# Mutating a nanobody against a clostridial YbjN domain protein

The target was a YbjN domain-containing protein from Clostridia, possibly a single domain of it.

Target sequence: MAEHWEAGFLGFLEVVLREISSDTQLDLGDQEDDQPVLRCILPVLRGGQVELPMEITVEHLKEGSSQLQIYCLLFDSIPPAAVPEVEKIIMRLNEFITLGHFGIYYRSRQIFFNHAYTVETETNSEGVLKNIGVTLDIIMETVDNAYDLLQKAVDMEITCAEAVEKNLVLVQ

Starting nanobody: DVQLQASGGGSVQAGGSLRLSCVASQNLSDAFFAGWYRQVPGSQRERVALILGKRIFYAGSVEGRFTISRDNAKNSIYLQMNNLKPEDSAVYYCRAVWEDSYWGQGTQVTVSS

Computed backbone of the complex, before any changes:
Amino acid sequence: MAEHWEAGFLGFLEVVLREISSDTQLDLGDQEDDQPVLRCILPVLRGGQVELPMEITVEHLKEGSSQLQIYCLLFDSIPPAAVPEVEKIIMRLNEFITLGHFGIYYRSRQIFFNHAYTVETETNSEGVLKNIGVTLDIIMETVDNAYDLLQKAVDMEITCAEAVEKNLVLVQ
Amino acid sequence: DVQLQASGGGSVQAGGSLRLSCVASQNLSDAFFAGWYRQVPGSQRERVALILGKRIFYAGSVEGRFTISRDNAKNSIYLQMNNLKPEDSAVYYCRAVWEDSYWGQGTQVTVSS
């Protein structure tokens, strides 16, 4: 039963992320097969005016190796009519994002941002924490930079073609 | 043997300013975050200002009046406190997080009306 580095790491991360969150919840689960999840709500979009729900998990892969996953929810239950242009805009945004990606969960019509990467767990706990700090900074900046455009697309106020014309997405 | 040394506290009248400094014995550019907290007797320490990467977070009660900054070359963080109020009176502690959380010894700030 592996267990203890991943849960311990999320426990420490929860303590430090509580300092910048409006809400945090660490769900360790009671069963052997429950995966621990750290949930937090970060007031980091539009200068703190818009909150970003985030989930962080750590999955054991093998001795000395785990996978960190960071999931952000941007929009929930978007209008079905907005989906085609949102898809196009997401593809444009992802073309130039070097870390993580935007996507759509179609059943719930949620727009999300997701990133996952592997970490070494036995030799450098300080390095793992520093790395997730840098990673979170990049994610928050990436999501913040795209938020207004995605909001306009969700509201059907802009098409992908218009976003390209107005230089609101990067082009080659 | 990590050390954080806070300084710059003192007494001022309401409306005044103070600048706190904290020097770390370990490289702050490697820290997960660093920041300032304050505590009045009988209460828990509360977050005042915090730097994580490029992002800065302030307690609502100090936003617009306090400014946190970091100088990696001097391995220091600062808290510029303007328009001080009596309720800002507290012991101010710096904190930095690497593999664990470390605290400075604190510096007293007293604001008289």

Numbering runs sequentially along each chain, not by an antibody scheme. The site comprised two helical stretches of the target, F12 to I20 and E126 to D144, plus loop residue V44. It mixed hydrophobic side chains with mostly acidic charged ones. All structures and outcomes here were computed, not measured.

## 1. F32→L + F33→K + F57→P

This mutant ranked far lower than the starting nanobody, which remained the running best. Binder F32 had reached hydrophobic residues in both target helices, F33 had covered target V16 and E19, and F57 had rested on target I20 and V44. With these rings gone, the model could not place the nanobody reliably. No single mutation could be blamed.

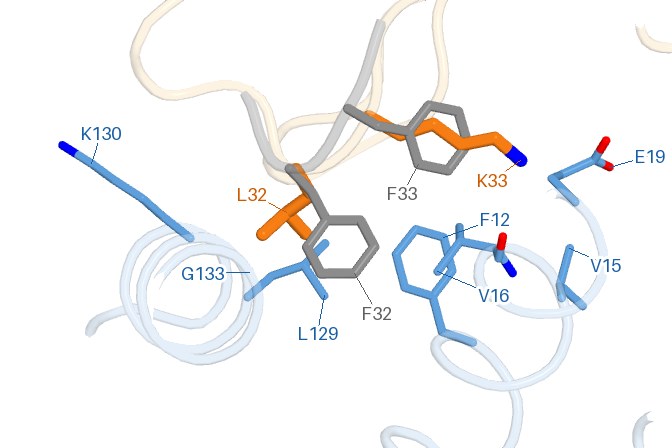
F32→L + F33→K, overlaid on the earlier pose near target F12, V16, E19 and L129, with old side chains gray, new ones orange and target residues blue. Only one of the repeated predictions is pictured each time, with dashes for its possible hydrogen bonds; the discussion ignores those that don't recur across predictions.

## 2. F57→M

By the model, F57→M was far less likely to bind. The CDR2 phenylalanine had lain against target I20 and V44, and the mutant gave no dependable complex. Methionine is also hydrophobic, so the ring's shape or rigidity probably mattered.

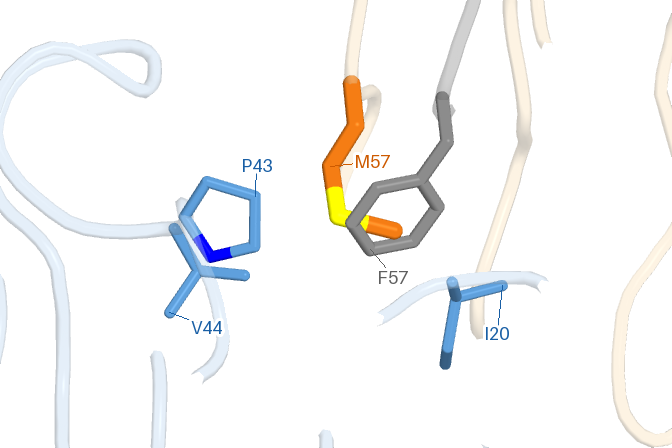
F57→M beside target I20, P43 and V44.

## 3. S29→G + R55→N + D100→W

A much weaker binder was expected from this combination. Binder S29 and D100 had contributed little contact, whereas R55 had hydrogen-bonded to the target backbone at V44 and M140 and formed a salt bridge with target D144. The mutant's placement was uncertain. Losing arginine's reach and charge was a plausible cause, though not tested alone.

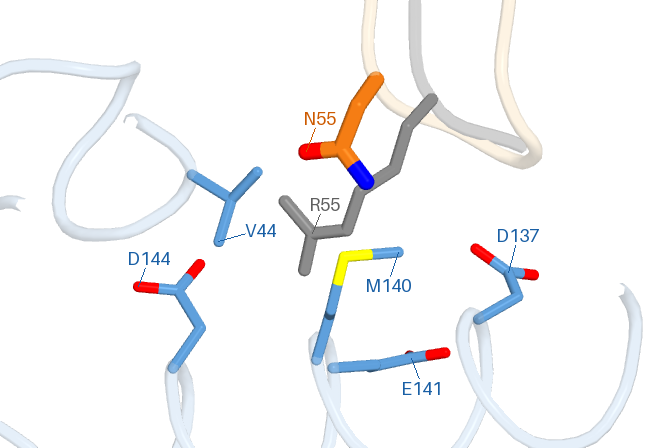
R55→N near target V44, M140, E141 and D144.

## 4. F33→L

F33→L ranked higher and became the running best. In CDR1, phenylalanine had contacted target V16 and E19, while leucine kept only V16. The contacts alone did not explain the gain, though a somewhat smaller hydrophobic side chain may have fitted the helix more comfortably.

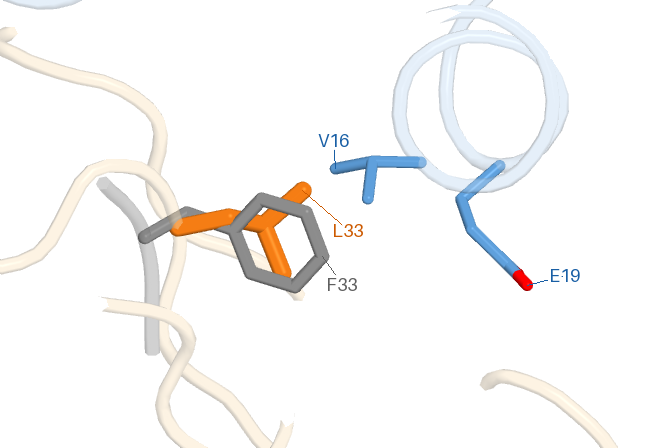
F33→L beside target V16 and E19.

## 5. E99→L

The model judged E99→L less likely to bind than the running best. This CDR3 mutation removed a negative charge near target E126 while preserving contact with it, which would ordinarily seem helpful. However, binder F32 lost its packing against target L17 and I132, perhaps outweighing any relief of repulsion.

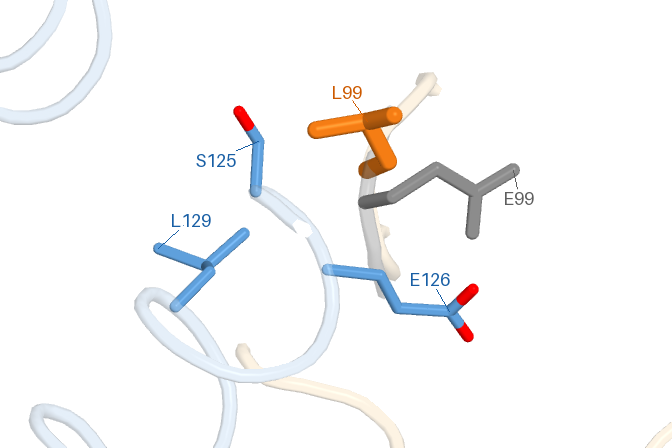
E99→L near target S125, E126 and L129.

## 6. L52→I

L52→I ranked far lower. The CDR2 leucine had sat against target I20, and its isomer left the model without a trustworthy arrangement. Isoleucine branches closer to the backbone, suggesting that this position depended on shape as well as hydrophobicity.

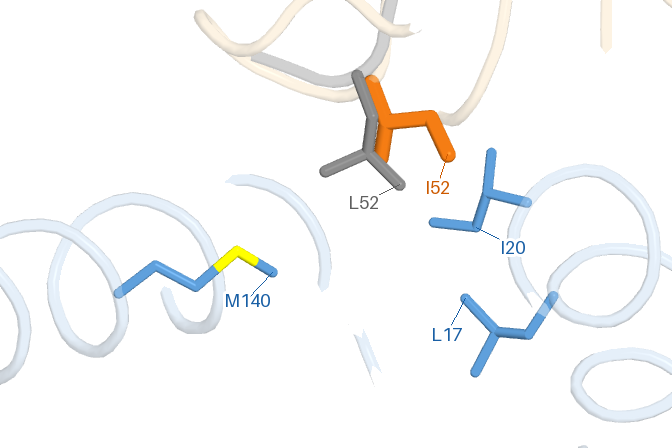
L52→I near target L17, I20 and M140.

## 7. L50→Y

With L50→Y, the nanobody was expected to be a much weaker binder. In CDR2, L50 had packed against target E19 and I20. The larger tyrosine may have crowded that helix, but the predicted complex was too uncertain to show a clash.

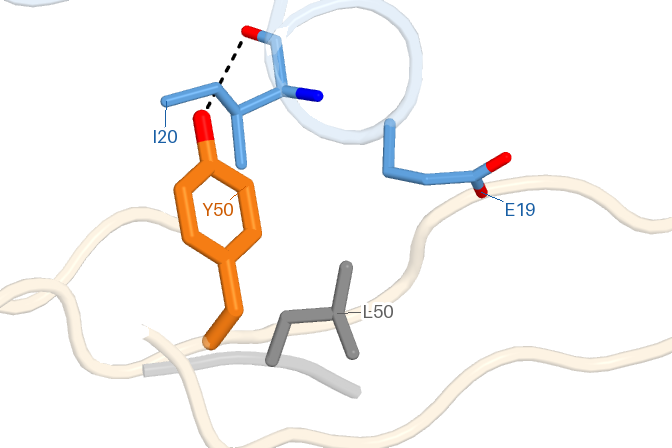
L50→Y beside target E19 and I20.

## 8. F32→V + R95→W + V97→I

This mutant was more likely to bind, by the model, and all three mutations joined F33→L in the running best. Binder V32 traded phenylalanine's broad reach for a smaller patch on target F12, V16 and I132. In CDR3, W95 gave up arginine's salt bridge to target E19 and only grazed that residue, while I97 kept target F12 and added V16.

Elsewhere, binder L33 gained target E19 and I20, binder L52 gained target G133, and binder E99 no longer held its charge near target E126. Redistributed hydrophobic packing may have compensated for the lost salt bridge, but the credit belonged to the set.

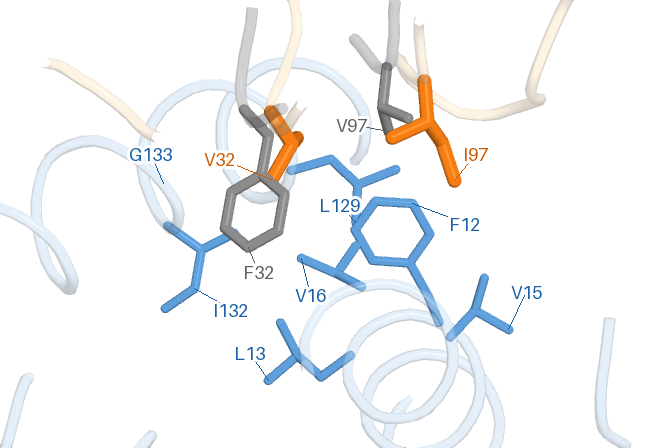
F32→V + V97→I near target F12, V16, L129 and I132.

## 9. G53→S

G53→S ranked higher and was carried forward. The CDR2 glycine had only brushed target G133 and D137. Serine packed against target V134 and D137 and hydrogen-bonded to D137 through both backbone and side chain. Binder L52 also gained contact with that aspartate, although binder R55 lost its hydrogen bond to the backbone of target M140. A small side chain probably filled space that glycine had left open.

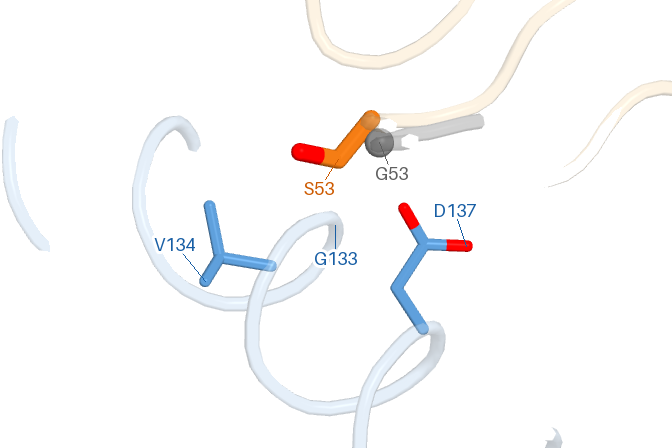
G53→S beside target G133, V134 and D137.

## 10. L52→V

Binding became far less likely with L52→V, according to the model. Binder L52 now lay against target G133, D137 and M140, and the mutant could not be positioned with confidence. Valine is shorter and, like isoleucine, branches near the backbone, so it probably could not reproduce leucine's fit.

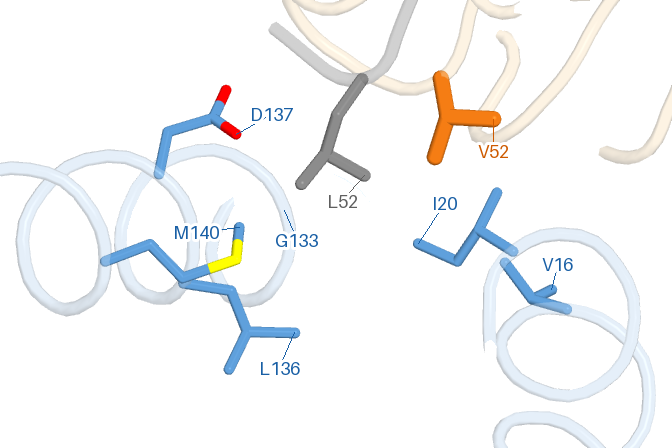
L52→V near target I20, G133, D137 and M140.

## 11. S53→G + W98→Y + E99→D

Together these mutations ranked lower. Restoring glycine removed the hydrogen bonds from binder position 53 to target D137 and its packing against target V134. Binder Y98, like the tryptophan before it, made only glancing contact. Binder D99 avoided the like charge of target E126 but loosened its contact with target L129. The reversal at 53 was a likely contributor, given mutant 9, while the CDR3 effects remained unresolved.

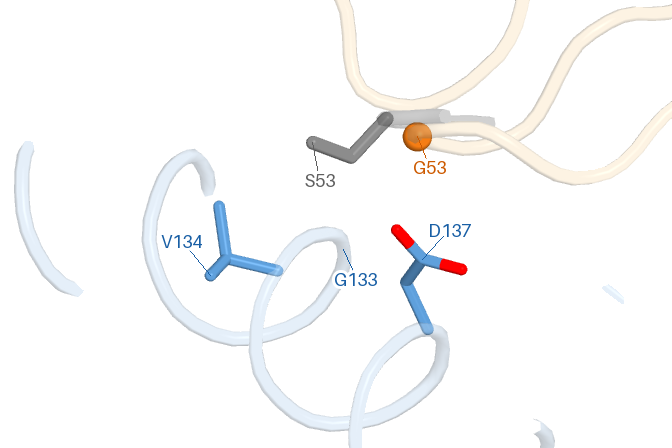
S53→G beside target G133, V134 and D137.

## 12. L33→A

L33→A was expected to make a far weaker binder. Leucine had spanned target V16, E19 and I20, whereas alanine held no consistent contact. Binder F57 also lost target V44, and new contacts from binder Y37, R47 and L52 evidently did not compensate. Alongside mutant 4, this suggested that position 33 suited an intermediate size.

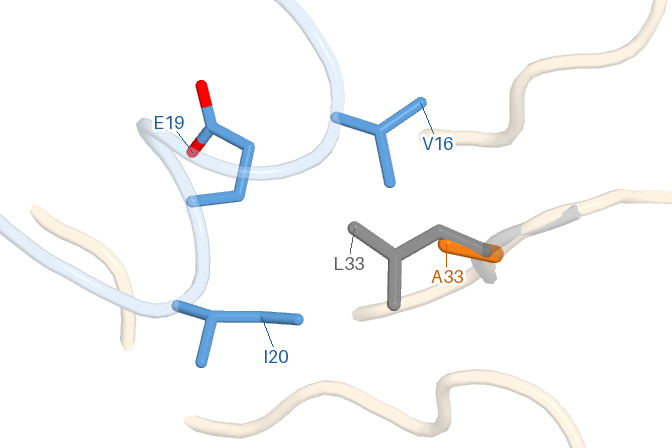
L33→A near target V16, E19 and I20.

## 13. S53→Y + R55→H + E99→M

This mutant ranked about level with the running best and was not kept. Binder Y53 retained packing against target V134 and D137 without serine's hydrogen bonds. Binder H55 lost arginine's salt bridges to target E141 and D144, but added a side-chain hydrogen bond to target D137. Binder M99 touched target E126 and L129 without bringing a negative charge. Gains and losses may have cancelled.

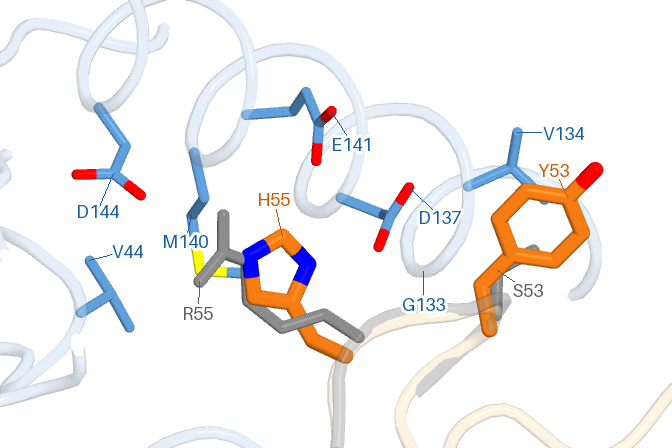
S53→Y + R55→H near target V134, D137, M140, E141 and D144.

## 14. D30→E

By the model, D30→E was about as likely to bind, so aspartate stayed. Both CDR1 side chains formed a salt bridge with target K130. The flexible lysine could presumably accommodate either length.

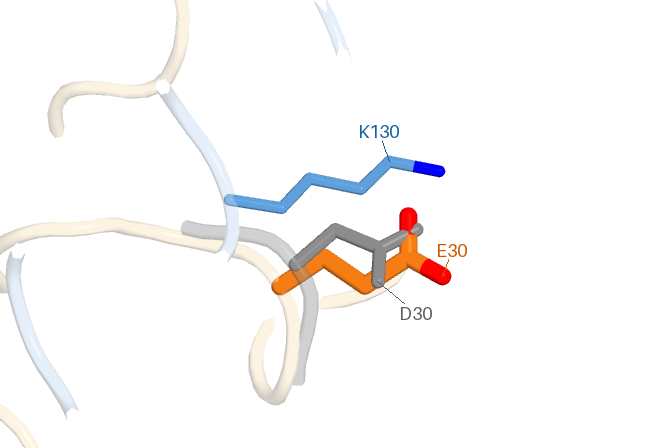
D30→E beside target K130.

## 15. S53→A

S53→A left the ranking essentially unchanged, and serine was retained. Alanine still packed against target V134 and D137 but lacked the hydrogen bonds to D137. This suggested that serine's advantage over glycine came more from filling space, or restraining the loop, than from its hydroxyl.

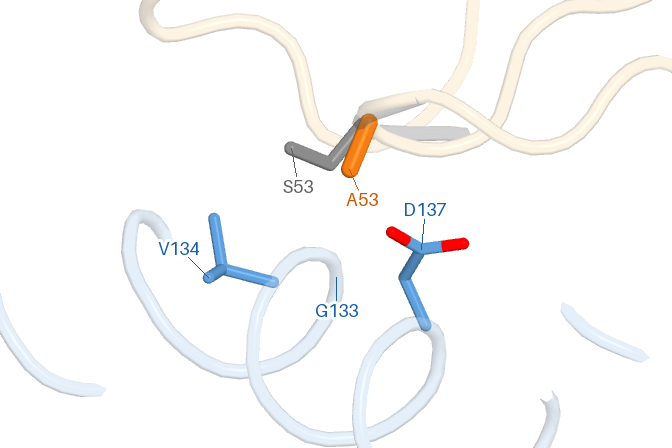
S53→A beside target G133, V134 and D137.

## 16. L52→N + F57→V + W98→R

The combination ranked far lower. Binder L52 and F57 had both contacted target M140, with F57 also covering target I20 and V44, while binder W98 had been peripheral. No reliable complex emerged. A polar residue at 52 and a smaller one at 57 altered two positions already found sensitive, though their effects were not separated here.

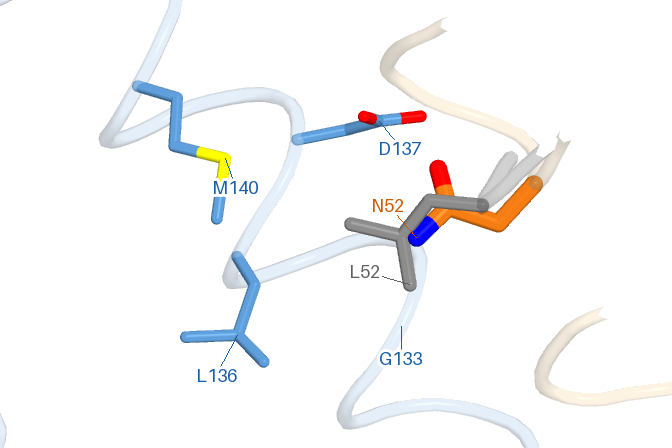
L52→N, overlaid on the earlier pose near target G133, L136, D137 and M140.

## 17. L52→A

A far weaker binder was predicted for L52→A. Alanine kept none of leucine's contacts with target G133, D137 and M140. Binder S53 also lost a hydrogen bond to target D137, and binder R55 its salt bridge to target E141. Leucine therefore appeared to help seat the surrounding CDR2 loop.

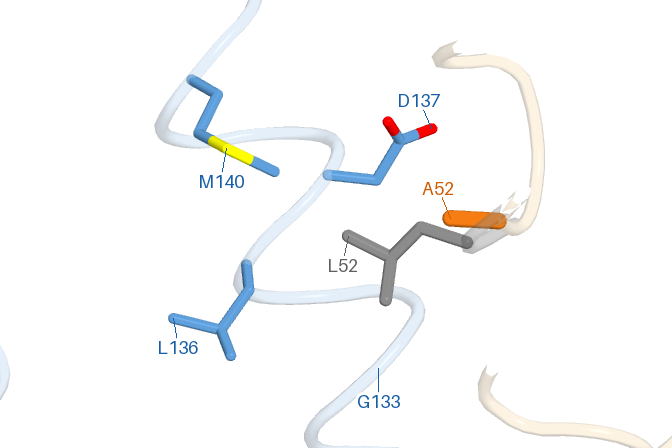
L52→A near target G133, L136, D137 and M140.

## The final design

The overall best carried F32→V + F33→L + G53→S + R95→W + V97→I. It ranked far higher than the start, and its interface was predicted with confidence.

Final sequence: DVQLQASGGGSVQAGGSLRLSCVASQNLSDAVLAGWYRQVPGSQRERVALILSKRIFYAGSVEGRFTISRDNAKNSIYLQMNNLKPEDSAVYYCWAIWEDSYWGQGTQVTVSS

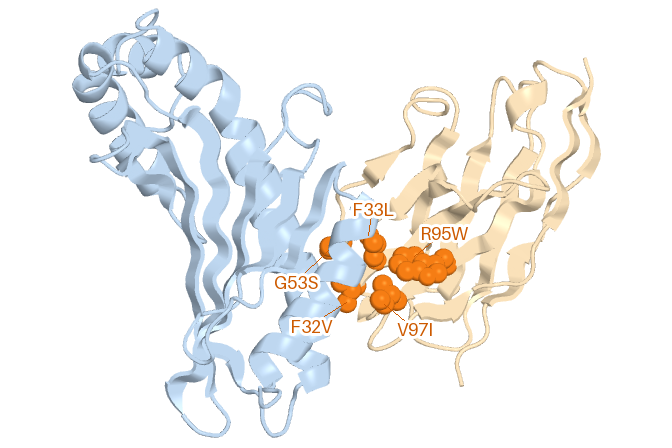
The whole final complex, with the target pale blue, the binder pale orange and side chains that differ from the start as orange spheres.

## What this target wants from a binder

The predictions favored closely fitted hydrophobic side chains across both helices. In CDR2, that meant L50 against target E19 and I20, L52 against target G133, D137 and M140, and aromatic F57 against target I20, V44 and M140. In CDR1, medium-sized L33 suited target V16, E19 and I20. Binder V32 and I97, covering target F12 and V16, were favored as a set with W95. At binder position 53, serine or alanine served against target V134 and D137.

Complementary charges accompanied this packing. Either acidic residue at binder position 30 paired with target K130, and binder R55 paired with target E141 and D144, although histidine at 55 was tolerated in one combination.

The predictions argued against glycine at binder position 53, alanine at 33, tyrosine at 50, leucine at 99, and even conservative replacements of L52 or F57.